Side-chain replacements in an antibody Fv against a gamma carbonic anhydrase family protein

The starting design is an antibody Fv modelled against a gamma carbonic anhydrase family protein from Actinomycetes. Nothing here has been measured: both the structures and the effects on binding are computed.

Target: MLTAEDGEVRTGANVVVMENALIRGRGRHPAVLGDAVLIGPHAHINGATVEDEVFVATGVSMFPGAVAGTGSELRINSVLHVNSRLLPGVVVPIGWVAVGDPAELYSPDRHAEIWEIQRALDFEGTVYGVPADTPMRTIMARQADYYAAHLYDRRHAGR

Starting design: VH: QVQLQQSGAELMNPGASVKISCKSTGYPIKYQLMEWVKQRPGHGLEWMGEIIAGFGEINHNEKFKGKAIFTADASSNTAYMELSSLTSEDSAVYYCARPRGGRLAGLDYWGQGTLVTVSA VL: DVLMTQTPLSLPVSLGDQASISCRSSQTLLDFYGMNDLEWYLQKPGQSPKLLIYKASFRYSGVPDRVSGSGSGTDFTLKISRVEAEDLGVYYCFQTFNYPYTFGGGTKLEIK

Numbering runs sequentially along each chain, and residues without a chain label belong to the target. Heavy-chain CDR-H1 lies along P88 to V91 and reaches E104, CDR-H2 covers P93 and W96, and CDR-H3 meets E53, F55 and G71. Light-chain CDR-L1 rests on the patch around L38 and P41. Each candidate is built from and compared with the reference, the best design so far.

1. Heavy-chain Q32 hydrogen-bonds to the P88 backbone and lies against G89 and V90, while light-chain Y54, in the framework, grazes A36 and E53. What does heavy-chain Q32R + light-chain Y54F do?

Prediction: The calculation favors the pair, which becomes the reference. Arginine keeps the glutamine's contacts, light-chain F54 makes no lasting contact, and heavy-chain R103 now packs against F55. Arginine's long stem and hydrogen-bond donors may suit this loop, but this candidate cannot separate the two replacements.

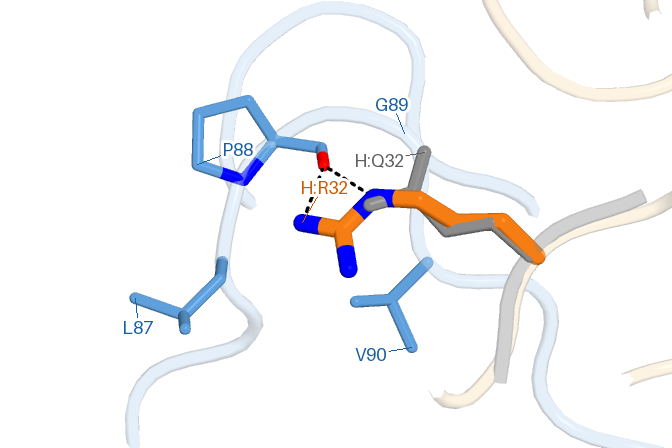
Heavy-chain Q32R beside L87, P88, G89 and V90, with the old side chain gray, the new one orange and target residues blue. Dashes in these pictures mark polar contacts in a single prediction; the text goes by what most predictions agree on, which may be fewer bonds.

2. Heavy-chain R32 holds the P88 to V90 loop. Heavy-chain R103 lies against F55 and E73, and its backbone hydrogen-bonds to E73. How does heavy-chain R32N + R103F fare?

Prediction: It is strongly disfavored and set aside, with no reliable placement on the target. Asparagine may be too short to reach P88, and phenylalanine removes a positive charge beside acidic E73. Either could be responsible.

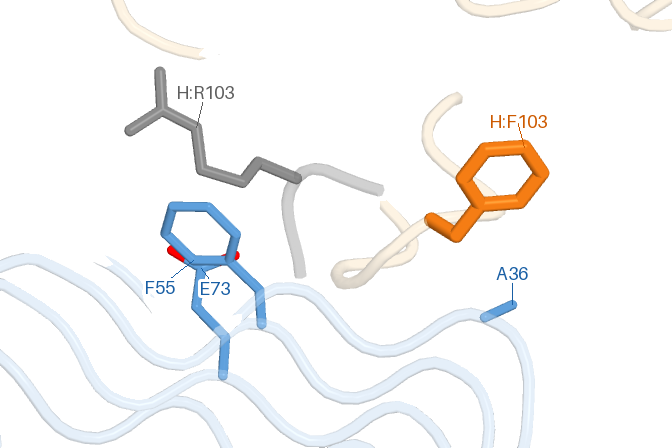
Heavy-chain R103F, laid onto the earlier pose, with A36, F55 and E73.

3. Heavy-chain G102 forms a backbone-to-backbone hydrogen bond with G71. What follows from heavy-chain G102K?

Prediction: Binding is predicted to weaken greatly, so glycine stays. The lysine's backbone bonds to E73 instead, and its charge sits near positive R75. Light-chain Y33 loses G40 and A57, and light-chain M35 loses L38. Repulsion and an added side chain at a close backbone approach probably shift the fit.

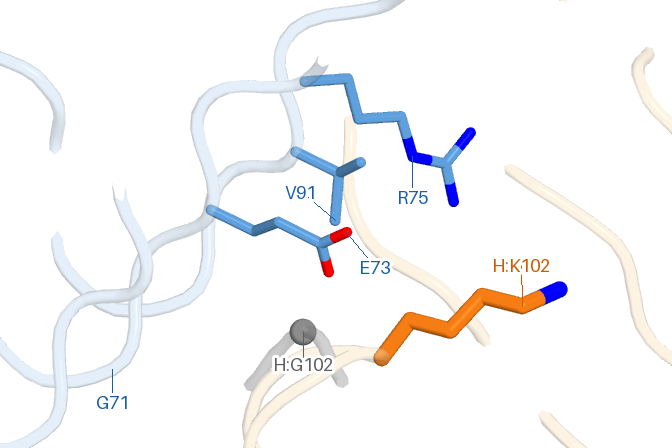
Heavy-chain G102K with G71, E73, R75 and V91.

4. Heavy-chain I58, in CDR-H2, has no persistent contact with the target. Does heavy-chain I58V matter?

Prediction: The calculation disfavors it, and isoleucine is retained. Valine makes no lasting contact either, and light-chain M35 slips off L38. The contacts offer no clear explanation.

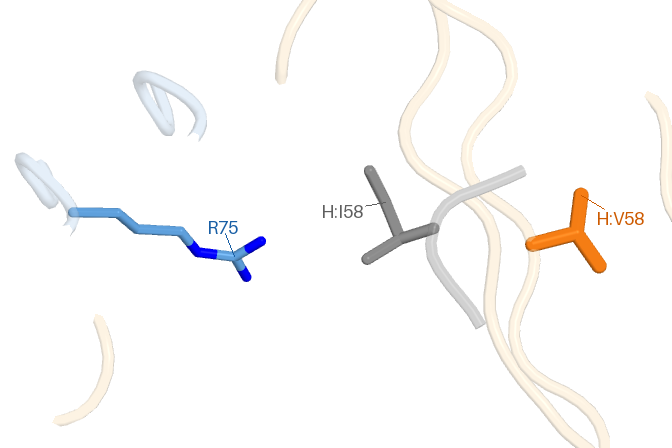
Heavy-chain I58V with R75.

5. Heavy-chain Y31 packs against V90, E104 and L105, pairs backbones with V91, and hydrogen-bonds to E104 and the L105 backbone. Neighboring heavy-chain R32 bonds to P88. What about heavy-chain Y31K + R32W?

Prediction: The pair is heavily disfavored and dropped, and the model finds no convincing pose. Lysine could complement E104 but lacks the ring, while tryptophan may crowd the loop. Their separate effects are unknown.

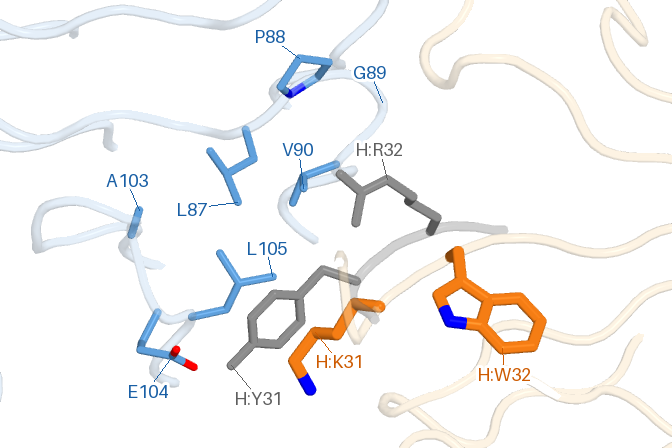
Heavy-chain Y31K + R32W with L87 to V90 and A103 to L105.

6. Heavy-chain L33 packs against V91, and heavy-chain D108 in CDR-H3 makes no sustained contact. What is expected of heavy-chain L33K + D108N?

Prediction: These replacements are predicted to strengthen binding, and both enter the reference. Heavy-chain F55 gains contact with L105, and light-chain M35 with F55 of the target. Yet the lysine sits near like-charged R75, and the asparagine stays off the target. A more positive binder may suit a site bearing E53, E73 and E104, though neither replacement can be credited alone.

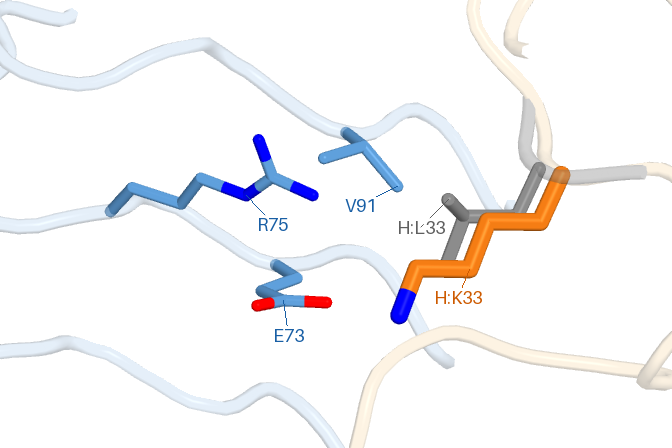
Heavy-chain L33K with E73, R75 and V91.

7. Heavy-chain Y31 both packs against and hydrogen-bonds to E104 and L105. What happens with heavy-chain Y31L?

Prediction: The calculation strongly disfavors leucine, so tyrosine remains. Packing on V90 and L105 and the V91 backbone bond survive, but the other hydrogen bonds go, as does the salt bridge from heavy-chain K30 to E104. Hydrophobic bulk alone appears insufficient here.

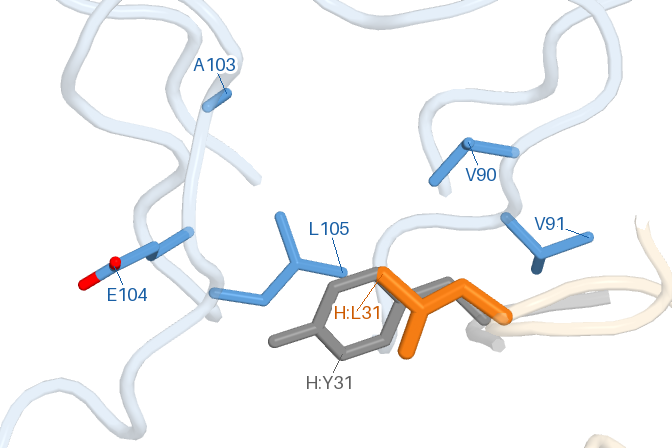
Heavy-chain Y31L with V90, V91, A103, E104 and L105.

8. Heavy-chain Y31 sits against V90, E104 and L105, and heavy-chain L104 rests on E53 and F55. How does heavy-chain Y31R + L104H compare?

Prediction: Much weaker binding is predicted, without a dependable pose, and neither is kept. Arginine may fail to reproduce the tyrosine's flat ring and placed hydroxyl. Histidine also makes a hydrophobic contact more polar, so the cause is unresolved.

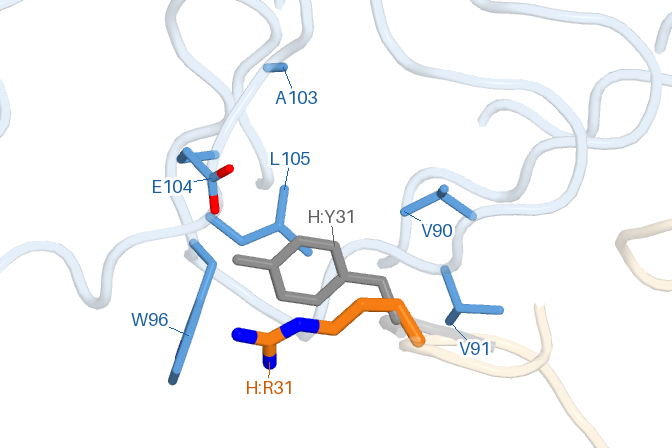
Heavy-chain Y31R with V90, V91, W96, A103, E104 and L105.

9. Light-chain Y33 nestles among M18, L38, G40, P41, F55 and A57, hydrogen-bonding to the side chain and backbone of T58. What does light-chain Y33F change?

Prediction: It is predicted to weaken binding, and the reference stands. The ring still meets M18, L38, P41 and F55, but loses G40, A57 and the T58 bonds. Since only the hydroxyl is removed, that group probably seats the ring in this patch.

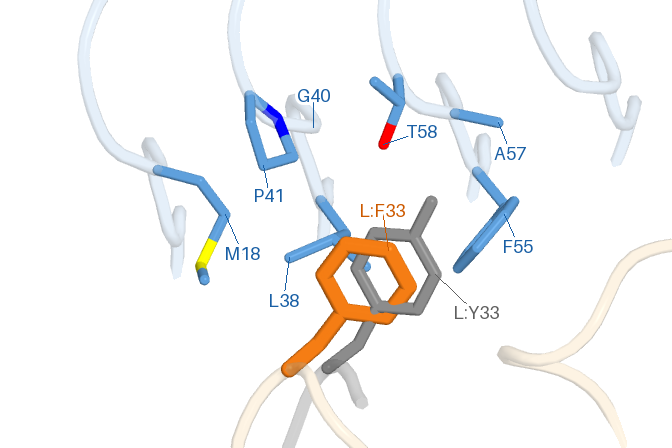
Light-chain Y33F with M18, L38, G40, P41, F55, A57 and T58.

10. Heavy-chain K33 lies near R75, and heavy-chain R103 contacts F55 and E73. Where does heavy-chain K33L + R103M lead?

Prediction: This candidate is sharply disfavored and discarded, as its position on the target becomes uncertain. Leucine at 33 was compatible with earlier poses, so suspicion falls on losing the arginine beside E73. That replacement is not isolated, however.

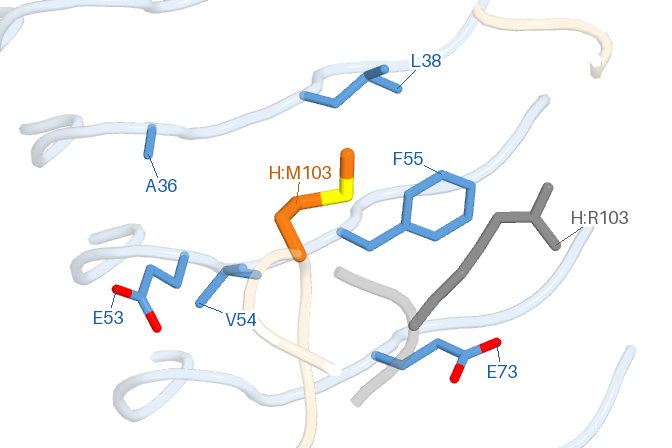
Heavy-chain R103M, laid onto the earlier pose, with A36, L38, E53, V54, F55 and E73.

11. Heavy-chain F55, in CDR-H2, packs against P93, W96 and L105. What is the effect of heavy-chain F55V?

Prediction: Valine is predicted to strengthen binding and joins the reference. It touches the same residues, so the contacts alone do not explain the gain. A compact branched side chain may fit this hydrophobic surface with less crowding.

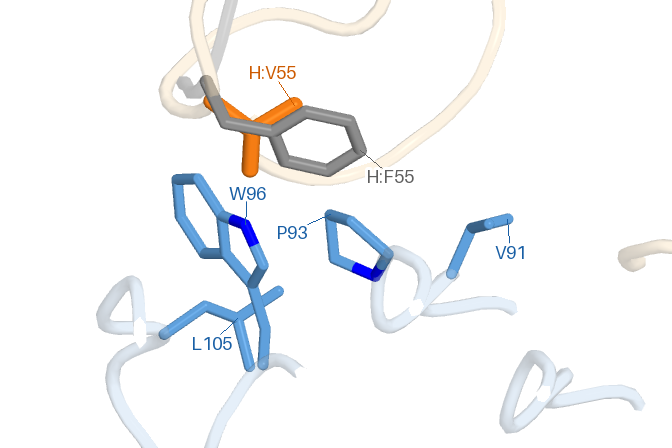
Heavy-chain F55V with V91, P93, W96 and L105.

12. Heavy-chain Y27 now only brushes P88 and G89, while heavy-chain R32 bonds to the P88 backbone and packs along G89 and V90. How does heavy-chain Y27W + R32P do?

Prediction: The calculation disfavors the pair, and it is not carried forward. Tryptophan packs against P88, but proline keeps only G89, and light-chain Y33 loses G40. Proline cannot donate a hydrogen bond, which may outweigh any benefit from the larger ring.

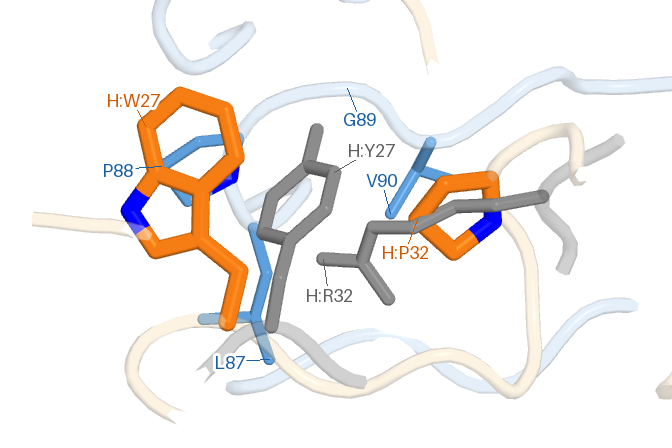
Heavy-chain Y27W + R32P with L87, P88, G89 and V90.

13. Heavy-chain G101 lightly touches G71 and G89, and light-chain Y33 fills the patch beside T58. What comes of heavy-chain G101Q + light-chain Y33R?

Prediction: A large weakening is predicted, leaving the reference unchanged. Glutamine reaches P88, but arginine retains only L38, with light-chain F32 taking up M18, L38 and F55. Heavy-chain G102 and R103 lose their backbone bonds. A charge in a mostly nonpolar patch and added bulk in CDR-H3 could each disturb the pose.

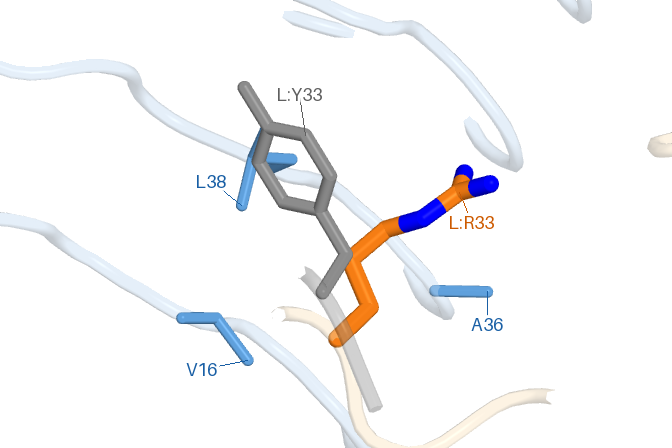
Light-chain Y33R, with the old binder laid onto the new pose, beside V16, A36 and L38.

14. Light-chain F54 has no regular contact with the target. What does restoring tyrosine with light-chain F54Y do?

Prediction: Computed binding is essentially unchanged, and phenylalanine stays. Tyrosine merely skims E53. This suggests that heavy-chain Q32R supplied the gain in candidate 1, although the surrounding sequence has since changed.

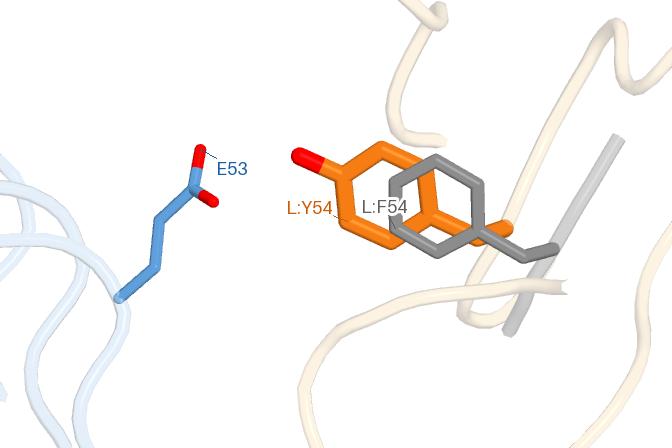
Light-chain F54Y with E53.

The best design overall is candidate 11, carrying heavy-chain Q32R + L33K + F55V + D108N and light-chain Y54F. It has a confidently modelled interface and is predicted to bind far more strongly than the starting design.

Final design: VH: QVQLQQSGAELMNPGASVKISCKSTGYPIKYRKMEWVKQRPGHGLEWMGEIIAGVGEINHNEKFKGKAIFTADASSNTAYMELSSLTSEDSAVYYCARPRGGRLAGLNYWGQGTLVTVSA VL: DVLMTQTPLSLPVSLGDQASISCRSSQTLLDFYGMNDLEWYLQKPGQSPKLLIFKASFRYSGVPDRVSGSGSGTDFTLKISRVEAEDLGVYYCFQTFNYPYTFGGGTKLEIK

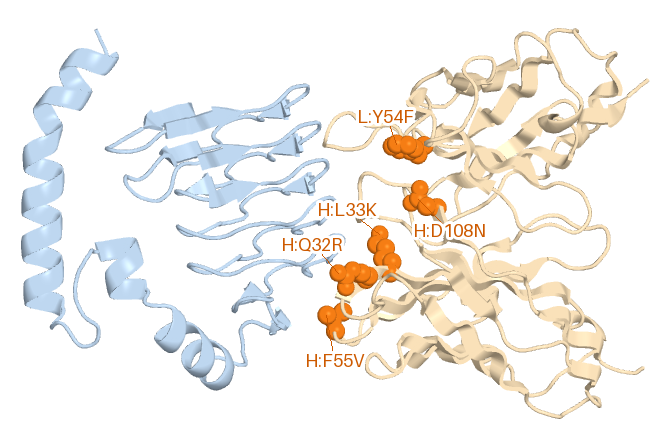
The whole final complex, with the target pale blue, the binder pale orange and side chains that differ from the start as orange spheres.

For this target, the predictions favor tyrosines that both pack and hydrogen-bond: heavy-chain Y31 at E104 and L105, and light-chain Y33 at T58. They favor a long hydrogen-bond donor at heavy-chain 32 for the P88 backbone, a compact hydrophobic residue at heavy-chain 55 against P93 and W96, and glycine at heavy-chain 102 beside G71.

The best model also keeps salt bridges from heavy-chain K30 to E104, E57 to R75 and R100 to E53, none tested directly. Heavy-chain R103 and L104 pack against F55 and look worth keeping, though they were replaced only in pairs, as were heavy-chain 33 and 108.

The calculations argue against stripping either key tyrosine of its hydroxyl, putting lysine at heavy-chain 102 near R75, or shortening heavy-chain I58 despite its lack of steady contact.